Reshaping a helical minibinder for the methyltransferase RlmH

The target is ribosomal RNA large subunit methyltransferase H from Bdellovibrionales, possibly just one domain of it: MKNTFLCTQHNEAWALQAQQHYEQKINYFINFNIHSTKTKSLSREQKALKKEEDSKSLLKKIKPNSTVILFDERGKLCSSSLEFSKELISVWEGSPSQVYFIVGGAYGVNEKIKALSNKSLSLSRQSFNHHLAQIMALEQIYRSLSIWKNRPYHNS

The starting design is a 67-residue minibinder: MKEEIKEIIKELKELKKEDKDPDDEEIYDEFIKLLKENEDDKDLMEAVLSIARFFIENQREKMRKRR

In silico complex, binder last:
Amino acid sequence: MKNTFLCTQHNEAWALQAQQHYEQKINYFINFNIHSTKTKSLSREQKALKKEEDSKSLLKKIKPNSTVILFDERGKLCSSSLEFSKELISVWEGSPSQVYFIVGGAYGVNEKIKALSNKSLSLSRQSFNHHLAQIMALEQIYRSLSIWKNRPYHNS
Amino acid sequence: MKEEIKEIIKELKELKKEDKDPDDEEIYDEFIKLLKENEDDKDLMEAVLSIARFFIENQREKMRKRR
Repeated sequence: MKNTFLCTQHNEAWALQAQQHYEQKINYFINFNIHSTKTKSLSREQKALKKEEDSKSLLKKIKPNSTVILFDERGKLCSSSLEFSKELISVWEGSPSQVYFIVGGAYGVNEKIKALSNKSLSLSRQSFNHHLAQIMALEQIYRSLSIWKNRPYHNS
Repeated sequence: MKEEIKEIIKELKELKKEDKDPDDEEIYDEFIKLLKENEDDKDLMEAVLSIARFFIENQREKMRKRR
């Protein structure tokens, strides 16, 4: 079972380091990689175009017959990390060959990605900037694996 | 948890004053806002605290290298 986190590229150093940190932690439990797609920098006046360009780049990376989980503000709002983890665990227990976790860019994803998604989940009622949304999604994936695998969590 | 939130907010404010990188200013404010406005959502707060601790450690190392 292969898991791929698809997101749009960013250049914030702390966020890149955070991605690497979570990728290593998640790979302790499952086969997991992060793939950031390059996107064009567009002005705020071009929100609809940016959304479409981001979505086209993400769509190119999705293999047919894959399980797709979308992190979207308008998805199912989970009231707890436990509820969130149950949604992910139900996917992993099905033993799909490929799972994609998608976080869109600053303006979200288009209707093609929404329609392709097997699950659409919300990370919280709070709106995040898109870079922090990526790291929040990774944190929640890691917490779900810790719950699922029942691994000791050691604080340092 | 409320004491940890207060301590993390204090650390973020102190680091924001020391960090002259203009690219970092917005993220300090975003962490502080999330921690202040969501105290009743325990799972969100735990996730934000975990990420904020990582961010703080990263920024402290950045500041040490400047000295």

The site is built from target helices and loops. The helices supply W14, Q17, A18, H21 and Y22, along with S81, L132, I135, M136, E139 and R143. The loops add E12, S80, S124 and the stretch from Q126 to N129. The binder faces this surface with its second and third helices.

All structures here are models, and every effect on binding is a prediction drawn from them, not a measurement. Each step makes substitutions in the working design, meaning the best binder so far, and is judged against it.

1. Q: In the binder's third helix, D43 rests on target S80 and S81 and hydrogen-bonds to the S81 backbone, E46 forms a salt bridge with target R143, and N58 lies against target W14. Would the D43L, E46N, N58P variant be a stronger or a weaker candidate? A: Weaker, the model suggests. L43 still touches S81, but its side chain cannot hydrogen-bond. N46 trades the salt bridge for a bond to the target's N155 backbone. P58 stays on W14, though proline tends to disrupt helices. Any of these could contribute.

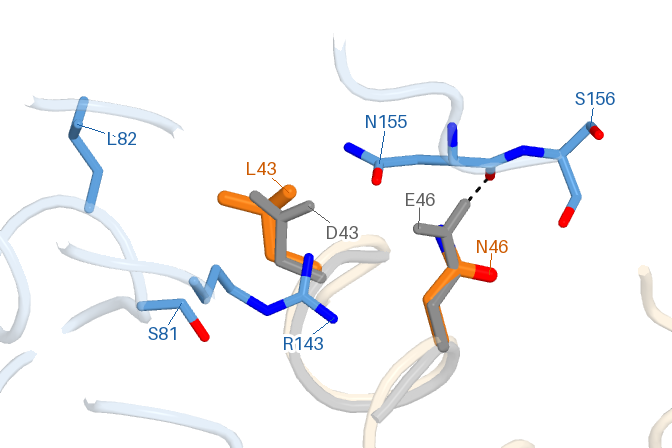
D43L and E46N near target S81, R143 and N155, with the old binder laid onto the new pose; old side chains are gray, new ones orange and target residues blue. The close-ups each come from a single predicted structure, whose polar contacts are dashed; the description keeps to bonds found in a majority of the models.

2. Q: Binder I27 and F55 both press on target W14, while binder L34 covers target Q126 and F128. Does combining I27N, L34K and F55P improve binding? A: No, it is predicted to bind worse. N27 hydrogen-bonds to target E12, and K34 bonds to the target's S127 backbone while staying on F128. P55 still meets W14. The new polar contacts probably fail to repay the lost nonpolar surface and a proline in the third helix.

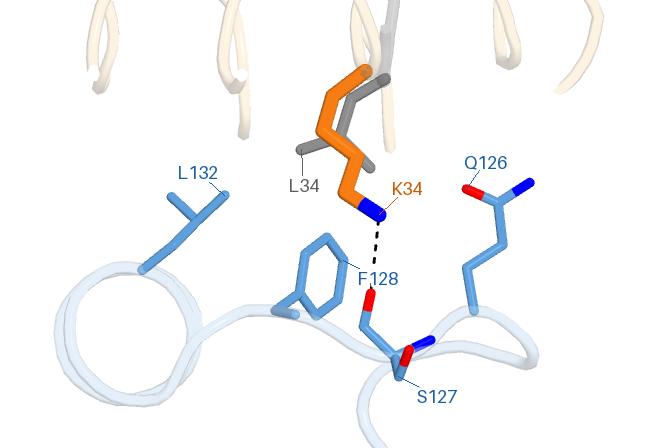
L34K beside target Q126, S127 and F128.

3. Q: Binder E30, in the second helix, hydrogen-bonds to the side chain and backbone of target N129 and leans on L132. Binder I27 and F55 contact target W14. Should I27V, E30S and F55T go into affinity maturation? A: No; predicted binding falls sharply. The model cannot place this binder with confidence, so there are no new contacts to read. Every replacement is smaller, which may leave too little surface against W14 and the N129 loop.

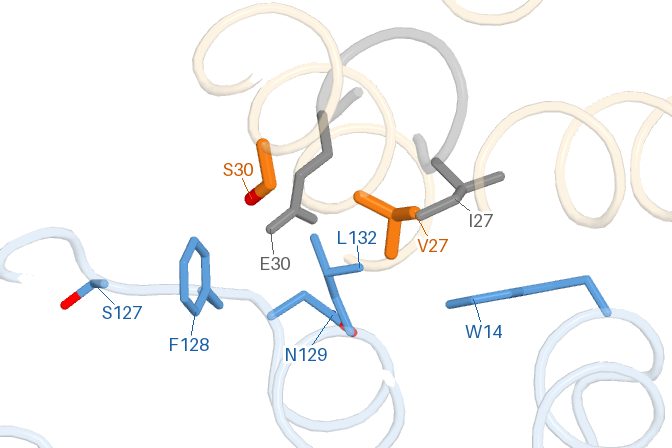
E30S and I27V near target W14, N129 and L132.

4. Q: Binder E37, in the second helix, only grazes target Q126. Should we expect E37Q to boost binding? A: No, expect essentially no change. Q37 grazes the same residue, so the charge here seems to matter little. Binder E30 loses its packing on target N129, and binder L34 its packing on Q126, at no evident cost.

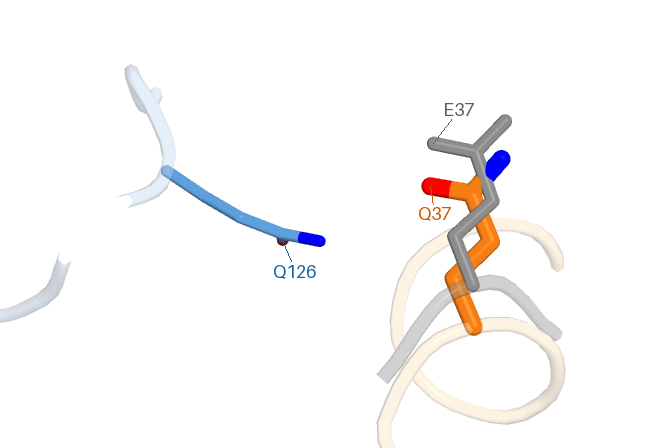
E37Q next to target Q126.

5. Q: Binder I27 meets target W14, binder E30 holds target N129, and binder F54 lies across target Q17, A18 and H21. Is the I27P, E30V, F54Y variant a weaker or stronger partner? A: Much weaker in the prediction, with no reliable bound arrangement. Proline may distort the second helix, valine cannot make glutamate's hydrogen bonds, and tyrosine adds a hydroxyl that needs room. Their effects cannot be separated.

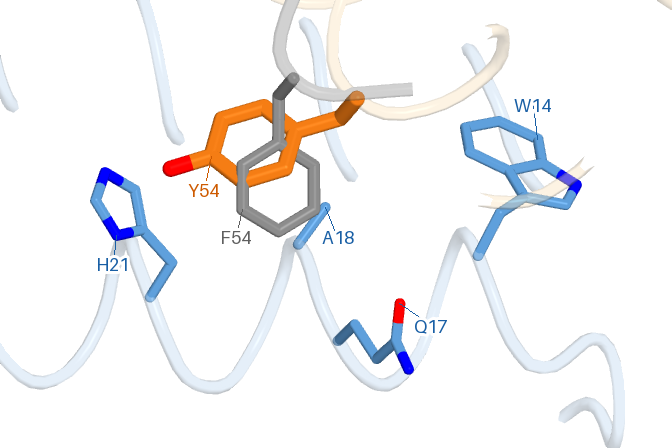
F54Y beside target W14, Q17, A18 and H21.

6. Q: Binder F31 sits against target W14 and L132, N38 in a binder loop hydrogen-bonds to target Q126, and binder N58 touches W14. Is the set F31K, N38R, N58K affinity-enhancing, affinity-reducing or neutral? A: Strongly affinity-reducing, as computed, and no dependable pose emerges. Lysine at 31 is a plausible suspect, because burying a charge against tryptophan and leucine is costly, but it is not tested alone.

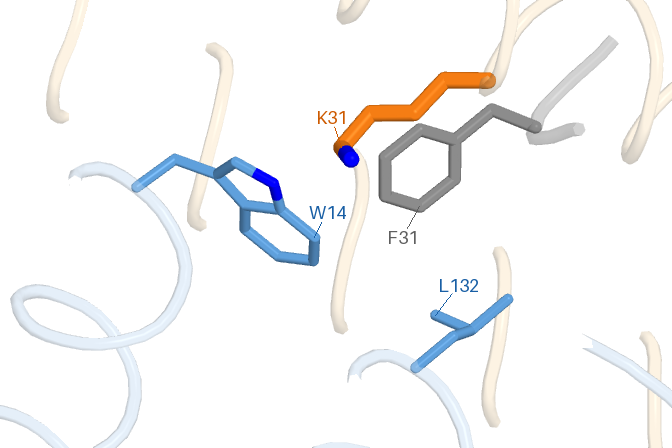
F31K near target W14 and L132.

7. Q: Along the third helix, binder A47 touches target M136, binder I51 nestles against target I135, M136 and E139, and binder F55 contacts target W14. Would A47I, I51Y and F55K make a stronger or a weaker candidate? A: Far weaker, by prediction, and the binder's placement becomes uncertain. Larger side chains on neighbouring turns may crowd the target helix, while lysine takes an aromatic partner away from W14.

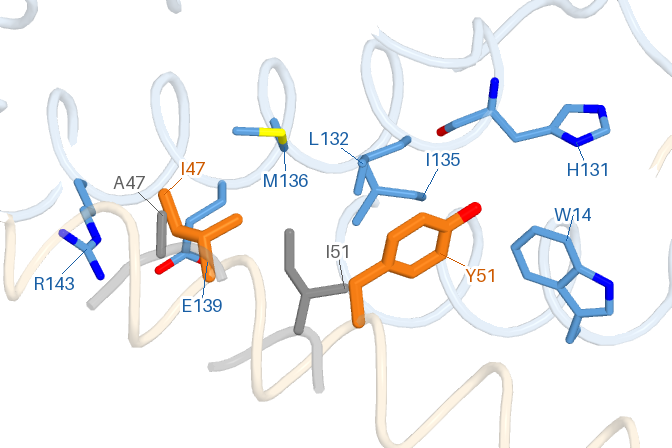
I51Y and A47I facing target I135, M136 and E139.

8. Q: Binder D43 contacts target S80 and S81, with a hydrogen bond to the S81 backbone. Does D43Q make the binder bind better? A: No, predicted binding stays about the same. Q43 keeps only the contact with S80. Neither the negative charge nor that hydrogen bond seems essential, at least when another polar residue stands in.

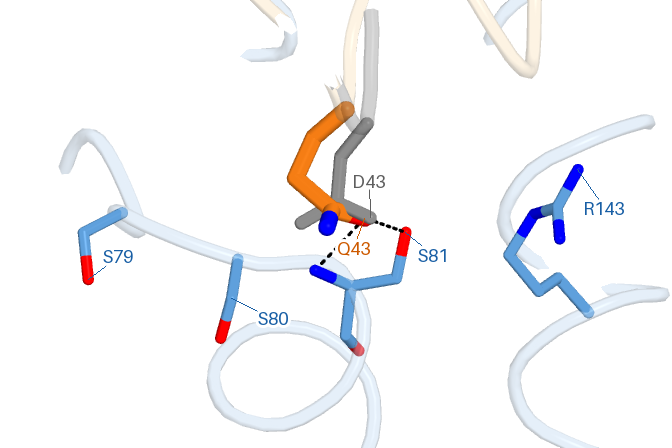
D43Q beside target S80 and S81.

9. Q: Binder I27 rests on target W14, E30 bonds to target N129, and E46 pairs with target R143. Should I27V, E30P and E46H go into affinity maturation? A: No; they are expected to undermine binding. V27 and P30 make no lasting contact with the target, and H46 merely brushes its E139 and R143. Binder I51 also loses E139. The likely explanation is loosening along both binding helices.

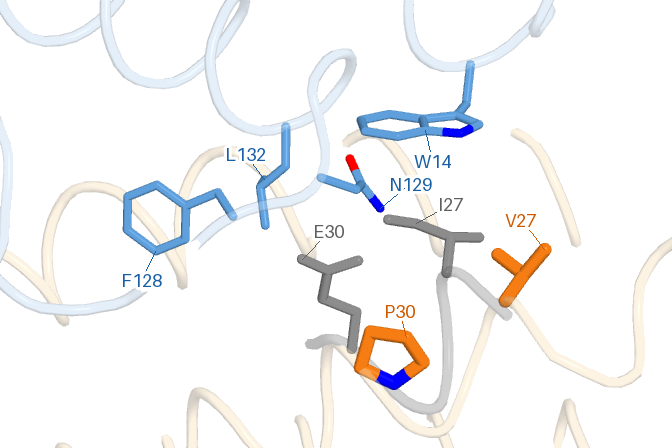
E30P and I27V near target W14, N129 and L132.

10. Q: Binder I27 touches target W14, I51 meets target I135, M136 and E139, and F54 covers target Q17, A18 and H21. Should we expect a boost from I27V, I51Y and F54S? A: No, expect a steep decline. The model finds no convincing way to dock this variant. Tyrosine at 51 again accompanies a lost pose, so crowding is plausible, but the smaller residues at 27 and 54 also remove nonpolar surface.

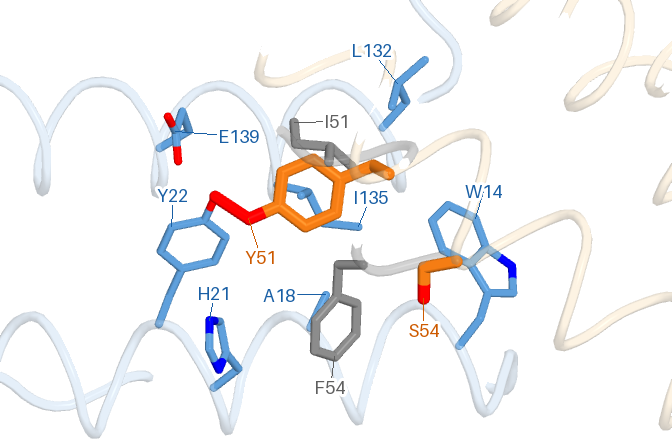
I51Y and F54S near target A18, H21, Y22 and I135.

11. Q: Binder S50, in the third helix, lies just within reach of target Y22 and E139. Is the S50F variant a weaker or stronger partner? A: Weaker, according to the model. F50 gains a contact with target H21, but binder D43 loses its packing on target S80 and its bond to S81, and binder L34 leaves Q126. Similar losses were harmless in steps 4 and 8, so they may just be signs that the bulky ring shifts the binder.

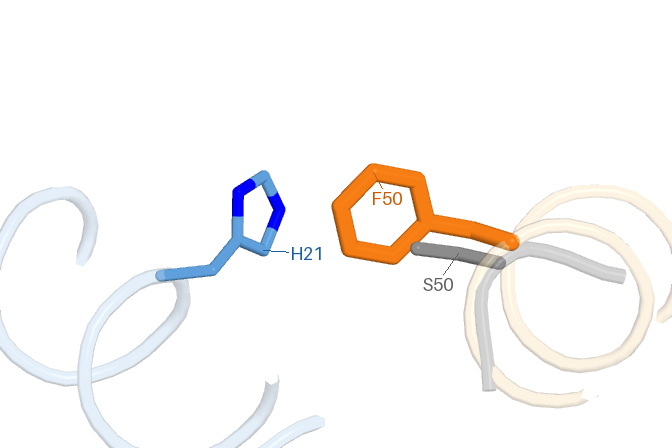
S50F beside target H21, with the old binder laid onto the new pose.

12. Q: Binder I51 fits against target I135, M136 and E139. Is I51L affinity-enhancing, affinity-reducing or neutral? A: Affinity-reducing, the prediction says. L51 keeps I135 and M136 but exchanges E139 for target Y22. Elsewhere, binder D24 ends up near target E12, another negative charge. Leucine and isoleucine are the same size and differ in branching, which suggests that shape matters here.

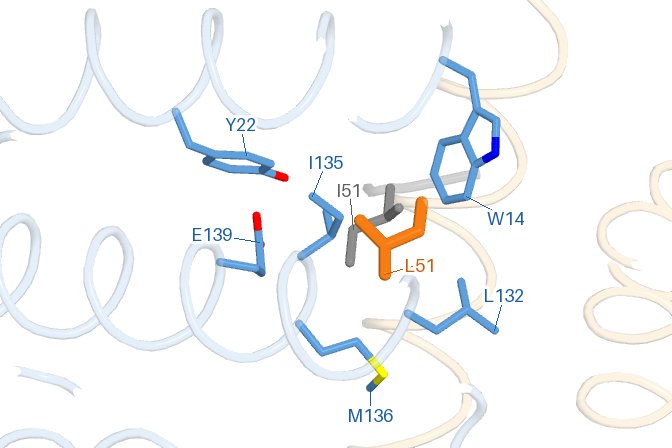
I51L among target Y22, I135, M136 and E139.

13. Q: Binder I51 is still in place against target I135, M136 and E139. Would I51T give a stronger or a weaker candidate? A: A weaker one, as modelled. T51 touches target L132 and I135 but loses M136 and E139. Threonine branches like isoleucine but is shorter and polar. Taken with step 12, this suggests the position needs isoleucine's shape and nonpolar bulk together.

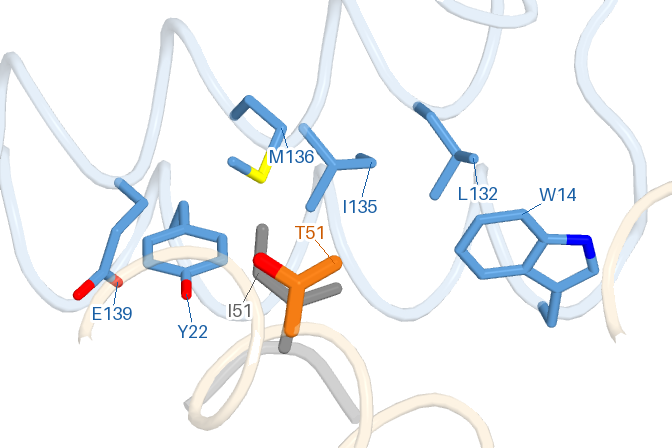
I51T among target L132, I135 and M136.

14. Q: Binder F54 spreads its ring over target Q17, A18 and H21. Does F54L improve binding? A: Yes, predicted binding goes up, and this variant becomes the working design. L54 keeps A18 and H21, gives up Q17 and reaches target Y22. A compact, branched hydrophobic side chain probably settles into this part of the target helix better than a flat ring.

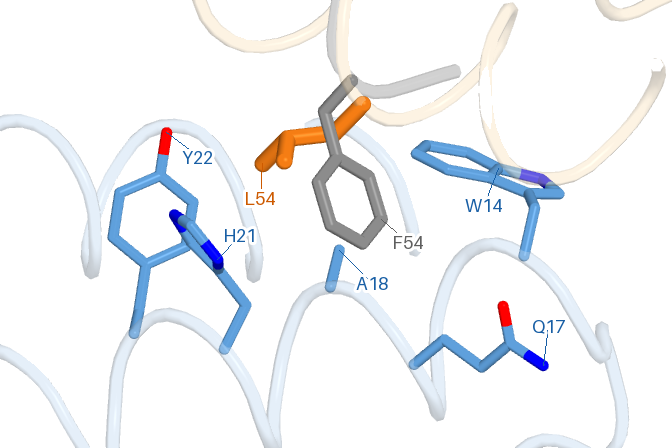
F54L against target Q17, A18, H21 and Y22.

15. Q: Binder K17, in the first helix, has no consistent contact with the target. Should K17A go into affinity maturation? A: It is optional; predicted binding is about unchanged. A17 makes no contact either, as suits a position away from the interface. The working design keeps its lysine.

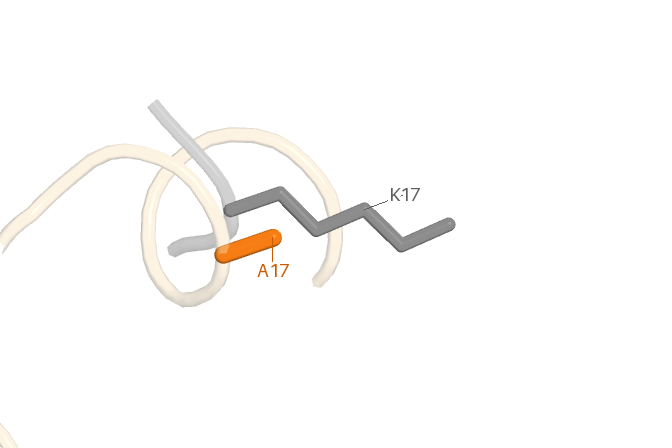
K17A, with no target residue close enough to be drawn.

16. Q: In the working design, D43 bonds to the backbone of target S81, L44 skims target S124, F128 and M136, and E46 pairs with target R143. Should we expect D43Y, L44Q and E46Y to boost binding? A: No, expect a large drop. Y43 contacts target S80, S81 and Q140, Q44 bonds to the target's L123 backbone, and Y46 lies on R143. These contacts do not explain the drop, though the added bulk and the polar residue at 44 may fit poorly.

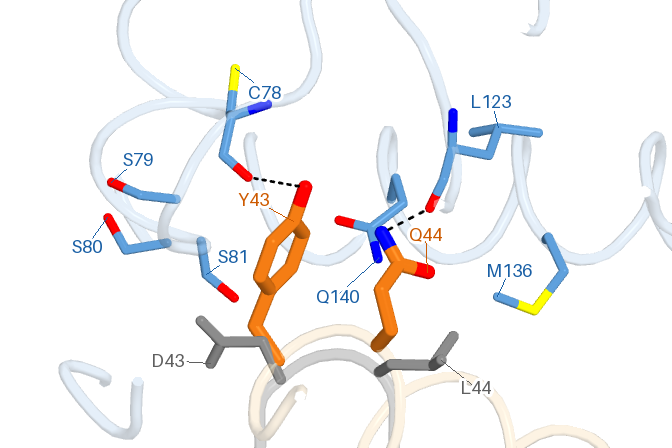
D43Y and L44Q near target S80, S81, L123 and Q140.

17. Q: Binder E30 hydrogen-bonds to the backbone of target N129 and rests against N129 and L132. Is the E30A variant a weaker or stronger partner? A: It is predicted to be much weaker. A30 loses the bond and hardly reaches L132. Because this substitution stands alone, it shows that position 30 matters, probably through a side chain long and polar enough to grip the target loop. That may also be part of what happened in steps 3, 5 and 9.

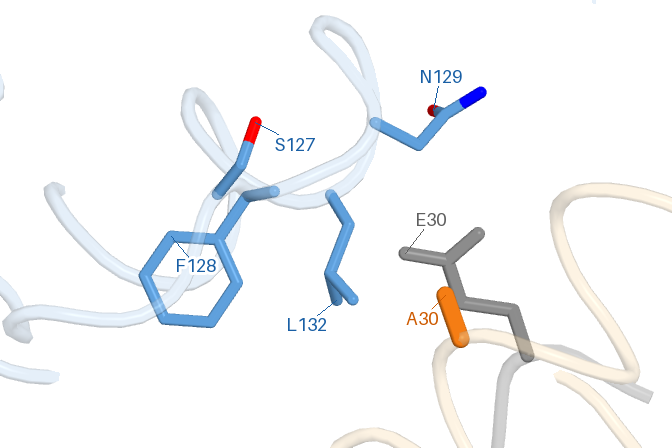
E30A facing target F128, N129 and L132.

18. Q: Binder E37 now has no steady partner on the target, A47 touches target M136, and L54 contacts target A18, H21 and Y22. Is the set E37Y, A47I, L54T affinity-enhancing, affinity-reducing or neutral? A: Strongly affinity-reducing in the model. Y37 stays clear of the target, I47 touches M136 and E139, and T54 only brushes H21. Binder F31 loses target W14, and binder E30 loses L132. Isoleucine may wedge the helices apart while threonine underfills its site.

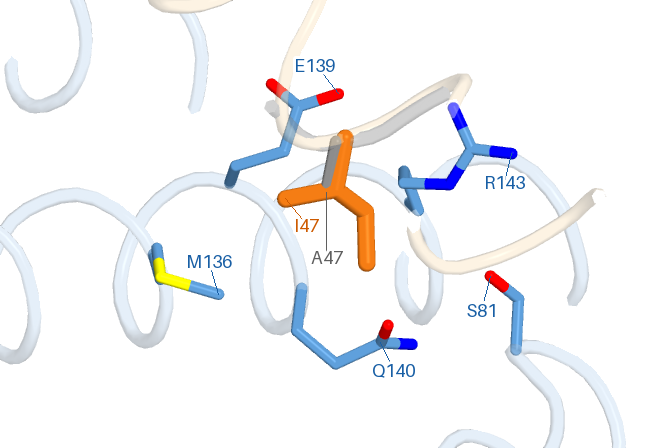
A47I near target M136, E139 and R143.

19. Q: Binder I5, in the first helix, makes no regular target contact. Binder E30 bonds to the target's N129 backbone and touches L132, and binder E46 forms its salt bridge with target R143. Would I5V, E30Q and E46R make a stronger or a weaker candidate? A: Stronger, the model suggests, and all are carried into the working design. V5 remains off the interface. Q30 bonds to the backbones of target S127 and N129 and packs against F128, N129 and L132, while binder I27 gains L132. R46 lies against R143 despite their like charges, so the salt bridge appears dispensable. Glutamine can both donate and accept hydrogen bonds, which plausibly suits this loop, but no substitution here can be credited alone.

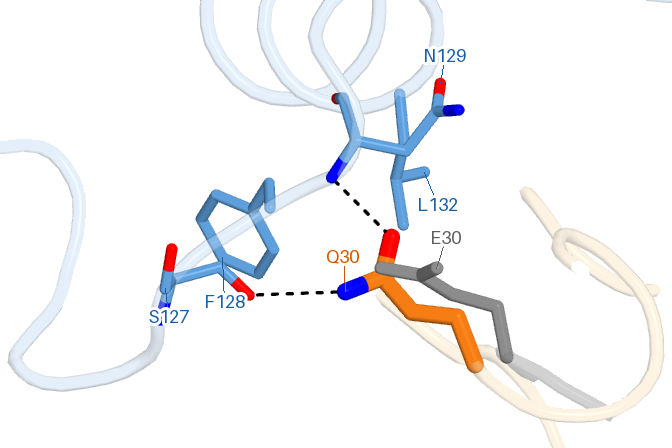
E30Q against target S127, F128, N129 and L132.

The best design overall carries I5V, E30Q, E46R and F54L. It is predicted to bind far better than the start, with a confidently modelled interface: MKEEVKEIIKELKELKKEDKDPDDEEIYDQFIKLLKENEDDKDLMRAVLSIARLFIENQREKMRKRR

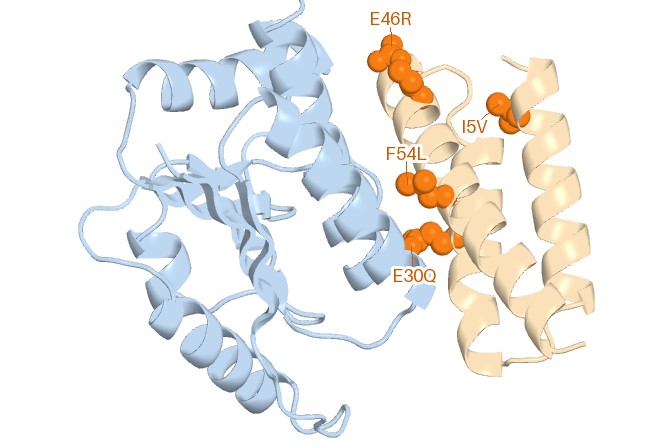
The whole final complex, with the target pale blue, the binder pale orange and side chains that differ from the start as orange spheres.

What does this target want? The predictions favor a well-fitted hydrophobic face around its W14, L132, I135 and M136, supplied by binder I27, F31, I51 and F55. Isoleucine does better at 51 than leucine or threonine, and leucine beats phenylalanine at 54, opposite target A18, H21 and Y22. The evidence for 27, 31 and 55, and for keeping a small alanine at 47, comes only from combined substitutions.

At the target loop from Q126 to N129, the predictions favor a long polar side chain at binder position 30 that can bond to the backbone. The best design uses glutamine, with L34 and N38 covering Q126 and F128 nearby. There is more freedom at binder positions 17, 37 and 43, and position 46 need not be acidic.

The models argue against shortening residue 30 and against a bulky ring at 50. Less directly, they disfavor prolines in the binding helices, charged or polar residues on the hydrophobic face, and extra bulk at 47 and 51. New contacts alone are a poor guide, since several variants gain them and are still predicted to bind worse.